Mutating a minibinder against a bacterial C_GCAxxG_C_C family protein

Target sequence: MCRQLGIEETVVPGIATAFGGGMGGTGSVCGALAGAVMAIGLRHGRRDPSERDAKAYTLTQELRRRFEAAMGHADCRDLTGMDLSTREGVKQFYASDVPRTVCMPAVGVAYKTVVELLQAP

Starting binder: GDDDDDEDFFELLAELQSNFFSPAELIVRAVLELDKNGSESKEEGLRKLLKIMEREFDRMKKMLKKFEKKKDKQ

Backbone model:
Amino acid sequence: MCRQLGIEETVVPGIATAFGGGMGGTGSVCGALAGAVMAIGLRHGRRDPSERDAKAYTLTQELRRRFEAAMGHADCRDLTGMDLSTREGVKQFYASDVPRTVCMPAVGVAYKTVVELLQAP
Amino acid sequence: GDDDDDEDFFELLAELQSNFFSPAELIVRAVLELDKNGSESKEEGLRKLLKIMEREFDRMKKMLKKFEKKKDKQ
């Protein structure tokens, strides 16, 4: 039961946190989709600007396409129908069933899709 | 008055932030765990991820009810 990867665990929460609510509550790109894009970058990100990895772009294009086909939209505001940049919108969101009926399915779609794409030859 | 409501709301947001992961954080963590644990299937990773989300949403609902009760007793 050794799972101590403190550096990676510290860095990952720090760079991913602000993508909640569609980039800091502004209703932009769904955090589930953004997280899956980050996962692609962790596997296929370049370390040197001279490196070209078309696979990162093609995987991201396919991820976006499958996510939109399954969910209907890519942006948090469109998916939830709520304005998470306002107090009223945040209260409404957490009092509703939208986290379970929209956000959990979105996370499921993004996770399954990106893992499938990362495991393909 | 109204200022107290604003402070209570910002405190609620801060509590939510301190106790819950965003979907982006959860997916990145789940993919990293899958790479680290080569025997874990994607189905198991997904199940763990969704269980965490369900538990955290239940906590959020309880916290919101507690927050609303506090306002009603003002």

Every structure and change in binding described here is a computed prediction rather than an experimental observation.

Candidate 1. The binder mutations Met53Glu/Phe57Val/Asp58Asn fall in helix 3. Met53 rests on target Met104 and Val107, Phe57 on target Pro99 and Met104, and Asp58 forms a salt bridge with target Arg100. With these mutations, the modelled complex seems more loosely bound, so the starting design remains the current lead. Glu53 only grazes Met104, Val57 keeps just Pro99, and Asn58 hydrogen-bonds to Arg100. Lost nonpolar cover and a lost charge pair are both plausible costs.

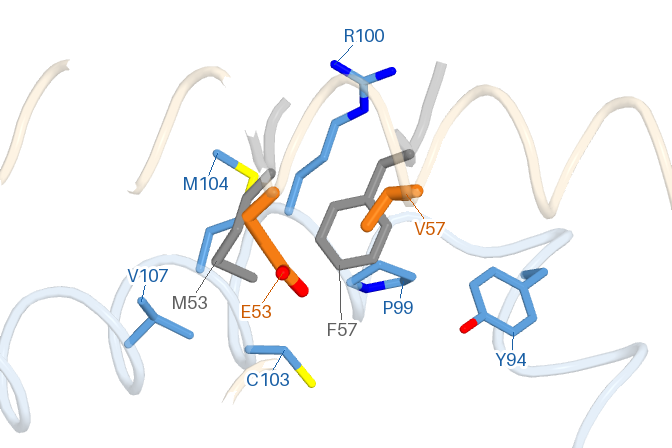
Phe57Val and Met53Glu near target Pro99, Met104 and Val107, with old side chains gray, new ones orange and target residues blue. The close-ups each come from a single predicted structure, whose polar contacts are dashed; only those that persist from model to model count as bonds in the text.

Candidate 2. Phe10Trp/Ile27Val/Leu50Met/Met60Gln spans all three helices. Phe10 touches target Arg87, Ile27 sits against target Ala32, Gly35, Ala36 and Val107, Leu50 meets target Met104 and Val107, and Met60 lies on target Tyr94. The variant's predicted binding outperforms the current lead, which it replaces. Trp10 has no stable partner, while the others keep their neighbors. Smaller valine may suit the tight glycine and alanine surface, but no single mutation can take the credit.

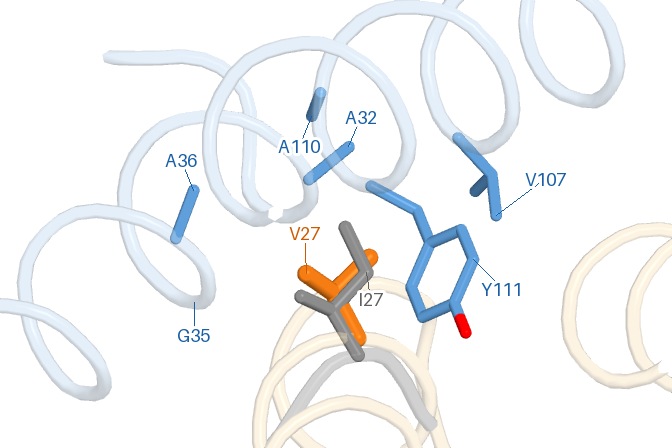
Ile27Val beside target Ala32, Gly35, Ala36 and Val107.

Candidate 3. Phe9Asp/Ala24Leu changes a helix 1 ring lying on target Arg87 and a small helix 2 residue against target Gly31. The complex is predicted to bind less tightly than the current lead, and the pair is dropped. Asp9 scarcely reaches Arg87. Leu24 spreads onto target Ala16, Phe19 and Met38, among others, but binder Glu25 loses its hydrogen bond to target Thr17. The bulkier leucine may displace its neighbors, or the missing ring may be the cost.

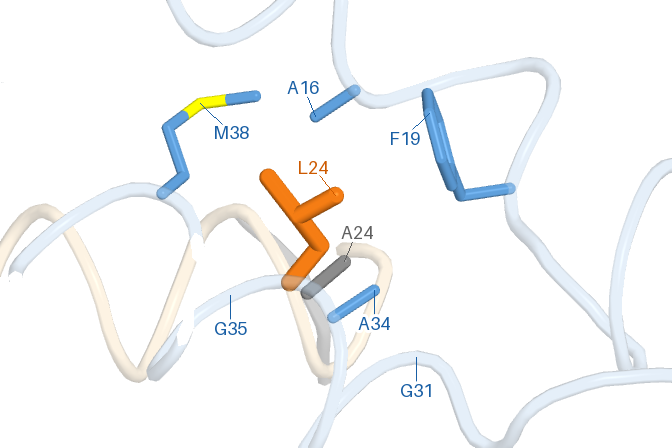
Ala24Leu among target Ala16, Phe19, Gly31 and Met38.

Candidate 4. In Leu32Ile/Leu46His, the original Leu32 of helix 2 touches target Leu42, and Leu46 of helix 3 touches target Gly108 and Tyr111. The pair leaves predicted binding about unchanged and is not kept. Both replacements hold the old contacts, with Ile32 adding target Val12 and His46 adding target Lys112. These positions apparently accept other side chains of similar size.

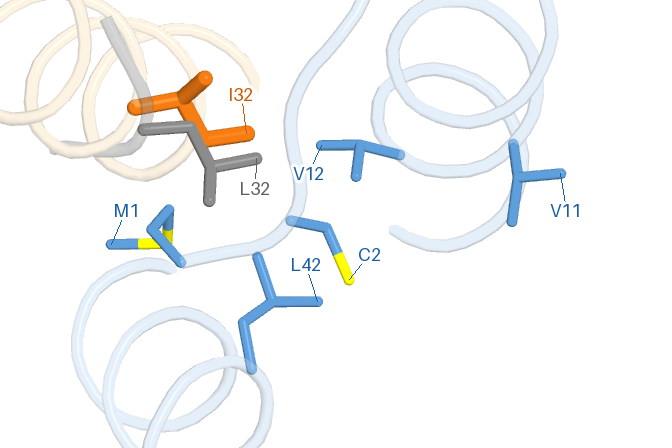
Leu32Ile near target Val12 and Leu42.

Candidate 5. Asn19Tyr/Leu64Trp puts rings in place of Asn19, which has no stable target partner, and Leu64, which lies on target Lys91, Tyr94 and Ala95 from helix 3. The computed result is essentially unaltered binding, so the current lead stands. Tyr19 also finds no partner, and Trp64 trades Ala95 for target Val90. The larger ring seems to shift the packing without improving it.

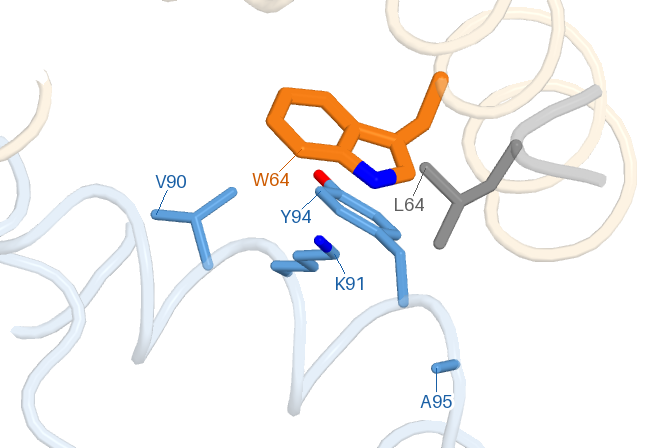
Leu64Trp beside target Val90, Lys91, Tyr94 and Ala95.

Candidate 6. Leu32Gln/Lys42Ile alters the binder's contact with target Leu42, along with a helix 3 lysine that lies on target Val115 and pairs with target Glu116. The mutations make predicted binding little different and are set aside. Gln32 still reaches the target's Leu42, while Ile42 gives up the salt bridge and rests on target Lys112 and Val115. Nonpolar packing may make up for the charge pair.

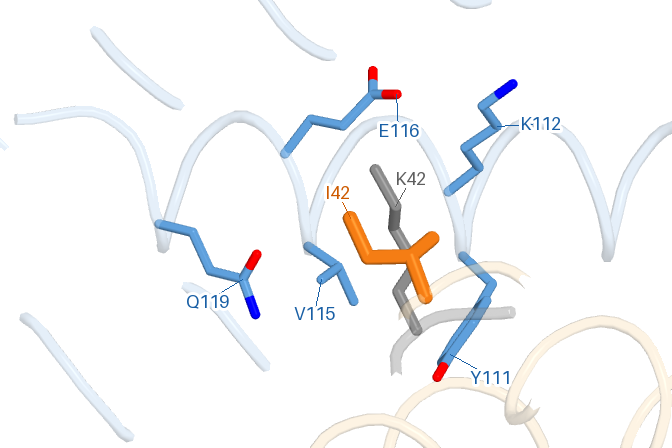
Lys42Ile near target Lys112, Val115 and Glu116.

Candidate 7. Next is Arg29Tyr/Glu33Asp/Asp58Leu/Leu64Met. In helix 2, Arg29 brushes target Glu9 and Glu33 has no regular partner; Asp58 pairs with target Arg100, and Leu64 covers target Lys91, Tyr94 and Ala95. The modelled complex seems more loosely bound, and the current lead stays. Tyr29 reaches target Cys2 and Met64 keeps the leucine's neighbors, but Asp33 and Leu58 touch nothing consistently. Losing the salt bridge at 58 may contribute, as in candidate 1, and binder Glu68 also loses one with target Lys91.

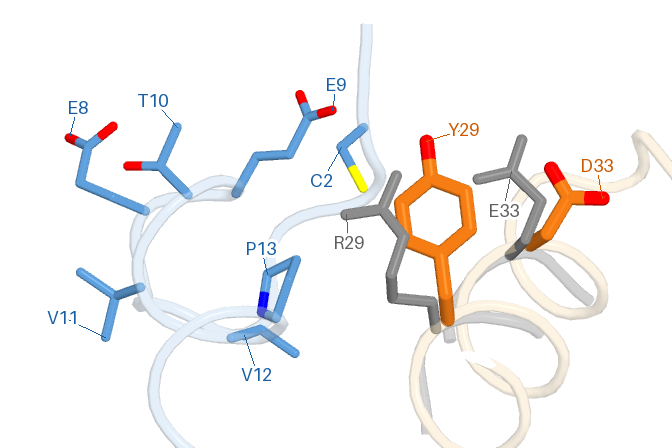
Arg29Tyr and Glu33Asp near target Cys2 and Glu9.

Candidate 8. Val31Ser/Asp35Thr/Leu49Phe/Lys61Asp affects helices 2 and 3. Val31 sits against target Ala39 and Tyr111, and Leu49 against target Val107 and Tyr111. Asp35 and Lys61 form salt bridges with target Arg43 and Asp97, respectively. Predicted binding falls far below the current lead, and the set is discarded. The model cannot place this binder reliably, so its new contacts are unknown. Disturbed packing around Tyr111 and a new negative charge near Asp97 are possible causes.

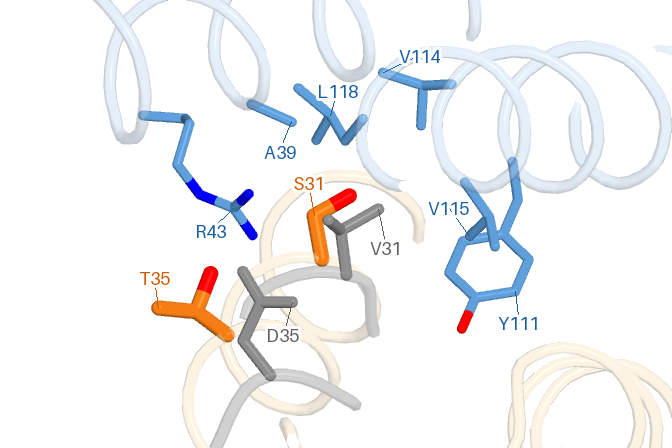
Val31Ser and Asp35Thr with target Ala39, Arg43 and Tyr111.

Candidate 9. In Asn19Leu/Phe20Glu/Phe57Glu, neither Asn19 nor the loop residue Phe20 has a lasting target contact, whereas Phe57 lies on target Pro99 and Arg100. The complex is expected to bind less tightly than the current lead, which is retained. Leu19 reaches target Thr17, and Glu20 stays unengaged. Glu57 forms a salt bridge with Arg100 but leaves Pro99, and binder Lys61 loses its pairing with target Asp97. A new charge pair may be a poor exchange for the ring's broad surface.

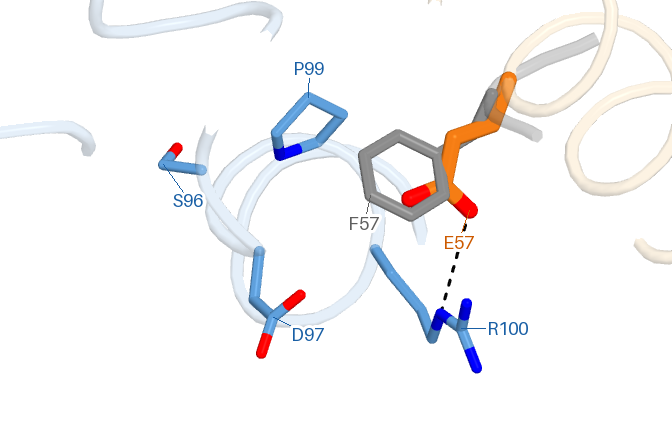
Phe57Glu near target Asp97, Pro99 and Arg100.

Candidate 10. Leu26Glu/Leu64Lys puts charges in place of Leu26, a helix 2 residue with no regular target contact, and Leu64, on target Lys91, Tyr94 and Ala95. The pair weakens predicted binding and is not kept. Glu26 finds no partner, Lys64 only skims Lys91, and binder Glu68 loses its salt bridge to that lysine. Repulsion between the lysines is one possibility; another is that Leu26 supports the binder's own fold.

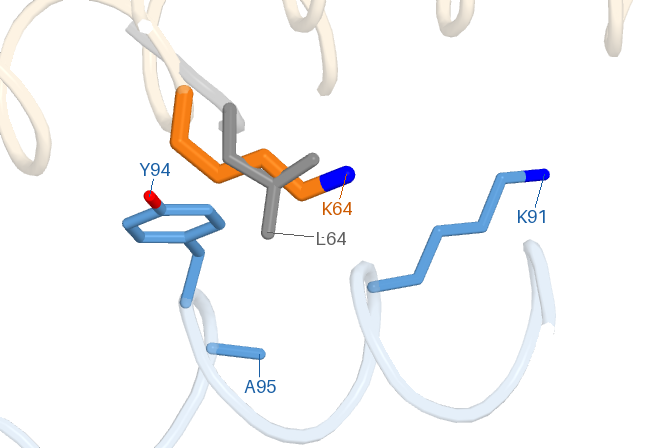
Leu64Lys beside target Lys91, Tyr94 and Ala95.

Candidate 11. Gln17Arg/Phe20Tyr changes residues in helix 1 and the following loop, neither in steady contact with the target. The computed result is tighter binding, and this becomes the current lead. Arg17 and Tyr20 make no lasting contact either, so the contacts do not explain the gain.

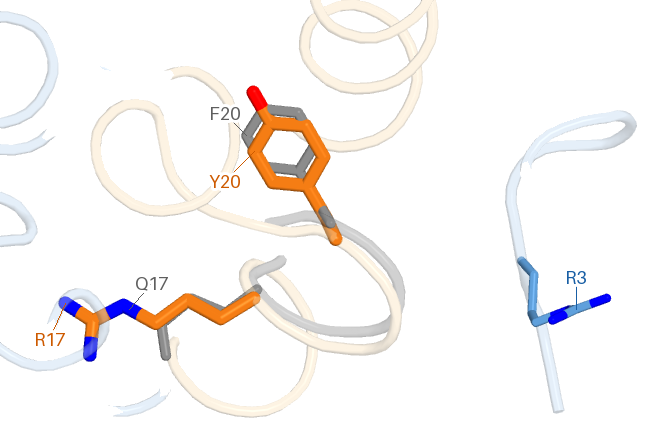
Phe20Tyr and Gln17Arg with target Arg3.

Candidate 12. Asp6Glu/Lys42Met alters Asp6 in helix 1, which pairs with target Arg87, and Lys42, which touches target Val115 and pairs with target Glu116. The mutations make predicted binding about the same and are not carried forward. Glu6 merely leans on Arg87, while Met42 lies along target Lys112, Val115 and Glu116. As in candidate 6, packing appears able to stand in for charge pairing.

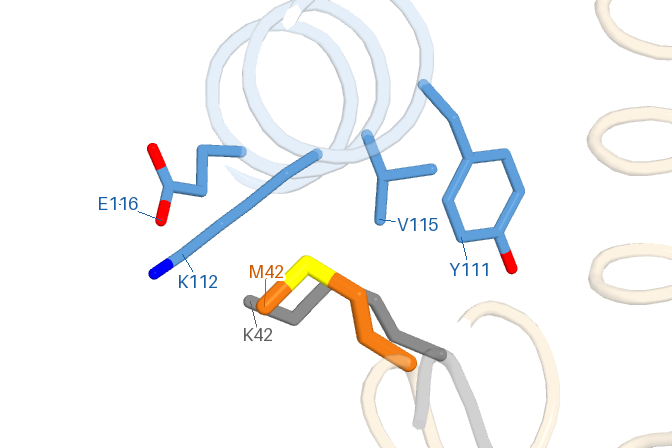
Lys42Met near target Lys112, Val115 and Glu116.

Candidate 13. In Glu25Pro/Phe57Arg, the original Glu25 of helix 2 lies on target Pro13 and Ala16 and hydrogen-bonds to target Thr17. Phe57 here covers target Pro99, Cys103 and Met104. The modelled complex seems more loosely bound, leaving the current lead in place. Pro25 loses Thr17. Arg57 keeps Pro99 and hydrogen-bonds to the backbone of target Tyr94 and Ser96, but leaves Cys103 and Met104. Every replacement of Phe57 has accompanied weaker predicted binding, suggesting that the ring matters, though none was tested alone.

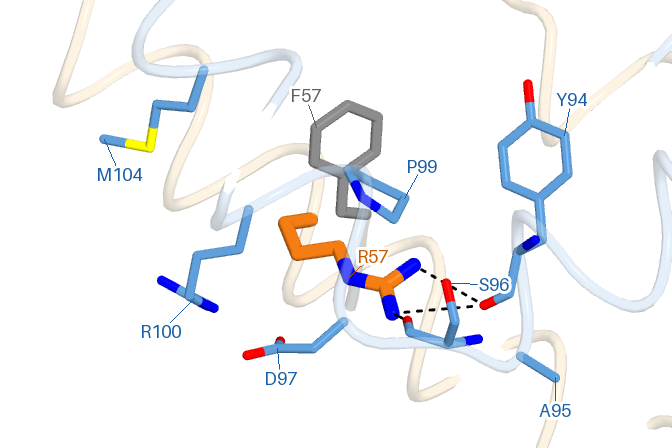
Phe57Arg among target Tyr94, Ser96, Pro99 and Met104.

Candidate 14. Asn19Lys/Arg59Glu changes charges in helices 1 and 3, at positions without stable target partners. The variant's predicted binding outperforms the current lead, and both mutations are kept. Neither new residue settles on the target, but helix 1 rearranges its contacts: binder Asp6 and Phe9 move from target Arg87 to Lys91, while binder Trp10 takes up Arg87. Any benefit is probably indirect.

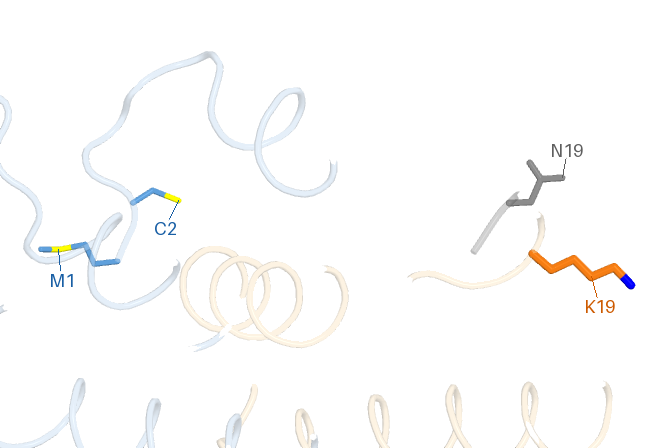
Asn19Lys with target Met1 and Cys2.

Candidate 15. Pro23Leu/Ala30Gln/Leu64Phe enlarges each residue it changes. In helix 2, Pro23 touches target Ala32 and Val107, and Ala30 touches target Tyr111; Leu64 now rests on target Ala95. The complex is predicted to bind less tightly than the current lead, so the set is dropped. Leu23 adds target Gly31 and Cys103, Gln30 stays on Tyr111, and Phe64 shifts to target Lys91 and Tyr94. As with candidate 3, extra bulk may fit poorly where helix 2 lies close to the target.

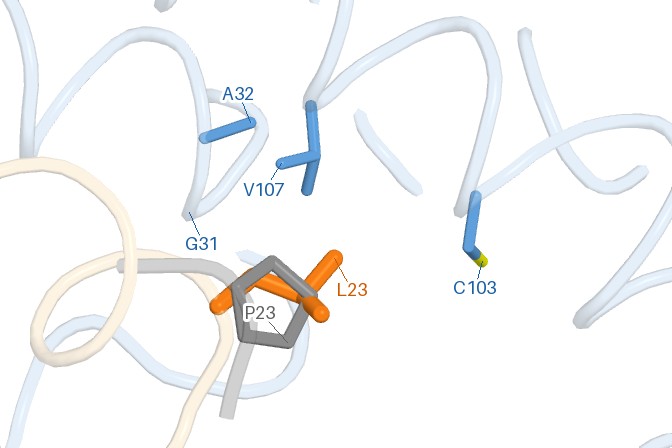
Pro23Leu among target Gly31, Ala32, Cys103 and Val107.

Candidate 16. Asp35Gln/Leu64Gly removes the charge that pairs with target Arg43 and the side chain resting on target Ala95. The pair leaves predicted binding roughly unchanged, and the current lead stands. Gln35 only brushes target Arg43 and Leu118, and Gly64 has no lasting contact. Neither original interaction seems essential, which hints that losing Asp35 is not the main problem in candidate 8.

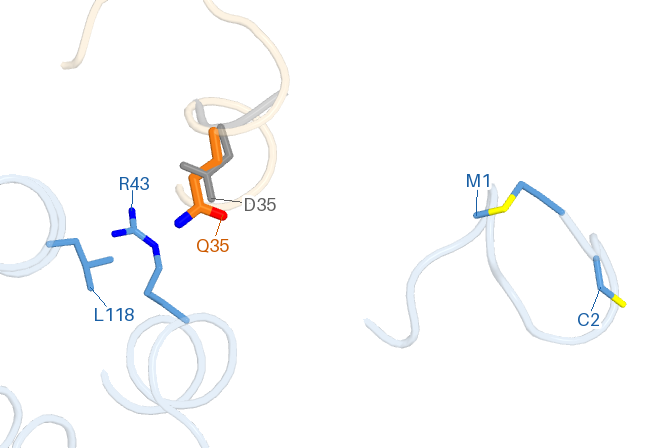
Asp35Gln near target Arg43 and Leu118.

Candidate 17. In Glu7Met/Phe9His/Leu13Phe/Leu46Phe, the helix 1 residues Glu7, Phe9 and Leu13 respectively pair with target Arg87, touch target Lys91 and touch target Tyr94. Leu46 lies on target Gly108 and Tyr111. The computed result is much weaker binding, and none is kept. Met7 retains a hydrogen bond to Arg87 through its backbone, His9 moves to target Ser85, Thr86 and Arg87, Phe13 adds target Val90, and Phe46 adds target Lys112. Binder Asp6 and Trp10 lose their partners, suggesting that helix 1 is reseated less favorably.

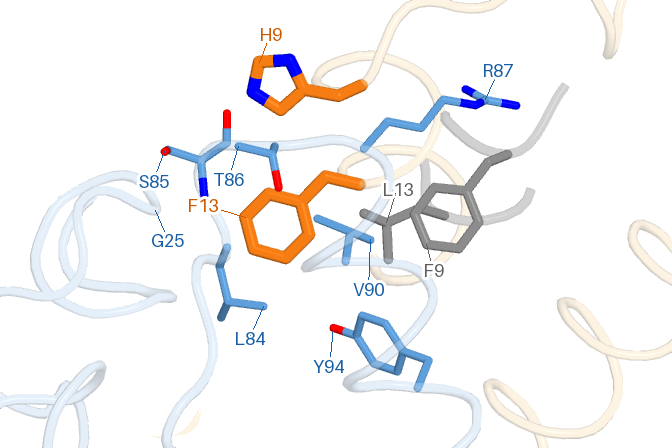
Phe9His and Leu13Phe near target Ser85, Arg87, Val90 and Tyr94, with the old binder laid onto the new pose.

Candidate 18. Lys36Asn/Leu64Ile changes a helix 2 lysine paired with target Glu9 and the leucine on target Ala95. The mutations make predicted binding far weaker and are discarded. Asn36 loses the salt bridge, while Ile64 touches target Tyr94 and Ala95. Binder Leu16 comes off Tyr94, and binder Gln60 loses its hydrogen bonds to the backbone of target Tyr94 and Ser96. Since glycine is tolerated at 64, the lost charge pair is a suspect, although isoleucine's branching could also disturb this region.

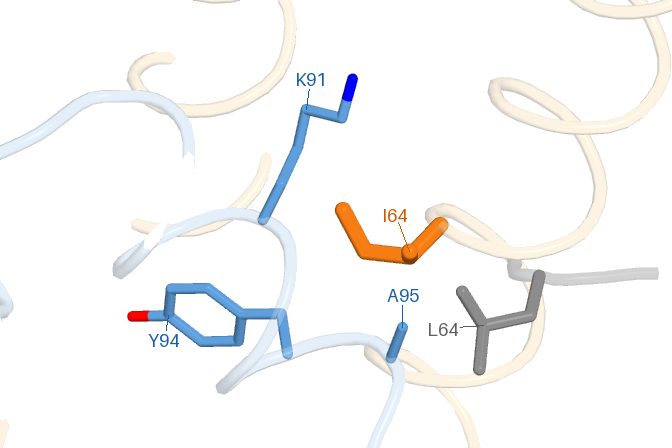
Leu64Ile beside target Lys91, Tyr94 and Ala95.

Candidate 19. In Asp6Trp/Trp10Tyr/Lys42Met, Asp6 starts out paired with target Lys91, Trp10 rests on target Arg87 and Val90, and Lys42 touches target Val115 and pairs with target Glu116. The modelled complex seems more tightly bound, and this becomes the current lead. Trp6 covers Arg87, Val90 and Lys91, Tyr10 has no stable contact, and binder Asp3 gains a salt bridge with Arg87. Met42 packs as in candidate 12, which showed no gain, so helix 1 is the likelier source. Tryptophan's broad ring can lie along the nonpolar stems of arginine and lysine.

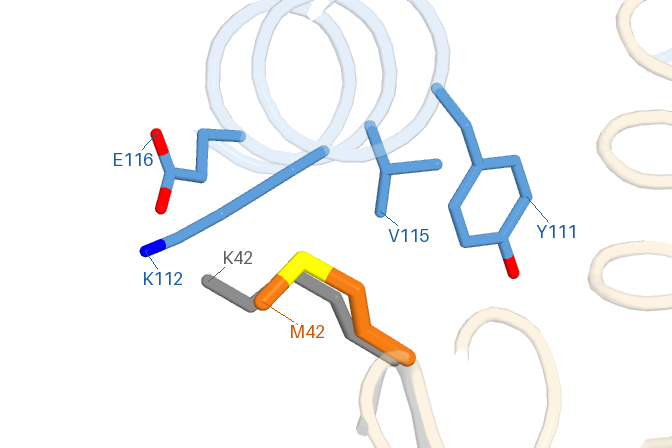
Lys42Met beside target Lys112, Val115 and Glu116.

Candidate 19 is the best design overall, combining the mutations kept from candidates 2, 11, 14 and 19. It is predicted to bind far better than the starting binder, with a confidently modelled interface.

Final binder: GDDDDWEDFYELLAELRSKYFSPAELVVRAVLELDKNGSESMEEGLRKLMKIMEREFDEQKKMLKKFEKKKDKQ

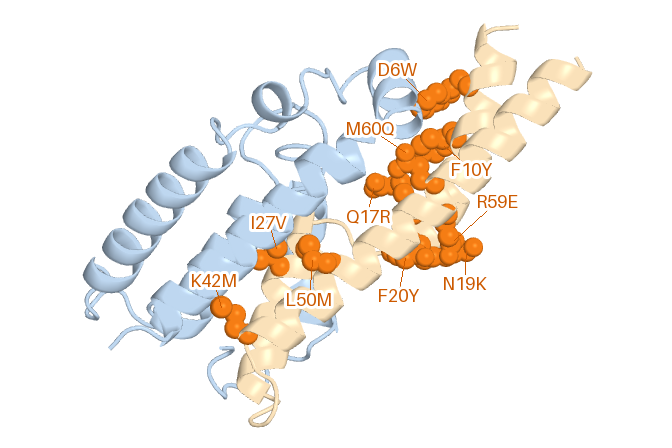
The whole final complex, with the target pale blue, the binder pale orange and side chains that differ from the start as orange spheres.

The predictions favor a largely nonpolar interface, although mutations were always combined, so single-position preferences remain inferences. Helix 2 does best with compact binder residues: Pro23, Ala24, Val27 and Val28 against the target surface around Gly31, Ala32 and Gly35, then Ala30 and Val31 against target Tyr111. Helix 3 supplies larger hydrophobic side chains, with Leu46, Leu49, Met50 and Met53 along the target stretch from Met104 to Tyr111, and the Phe57 ring near target Arg100. Helix 1 favors aromatics at 6 and 9 by target Arg87, Val90 and Lys91, with Leu13 and Leu16 on target Tyr94.

The polar links that appear worth keeping are binder Glu25 to target Thr17, binder Lys36 to target Glu9, binder Gln60 to the target backbone at Tyr94 and Ser96, and binder Lys61 to target Asp97. Binder positions 32, 35 and 42 tolerate some change, and 64 can lose its side chain, though several other replacements there accompany predicted losses. The predictions discourage added bulk at binder positions 23, 24 and 30, polar replacements at 9, 31, 53 and 57, and counting on extra contacts alone to improve a design.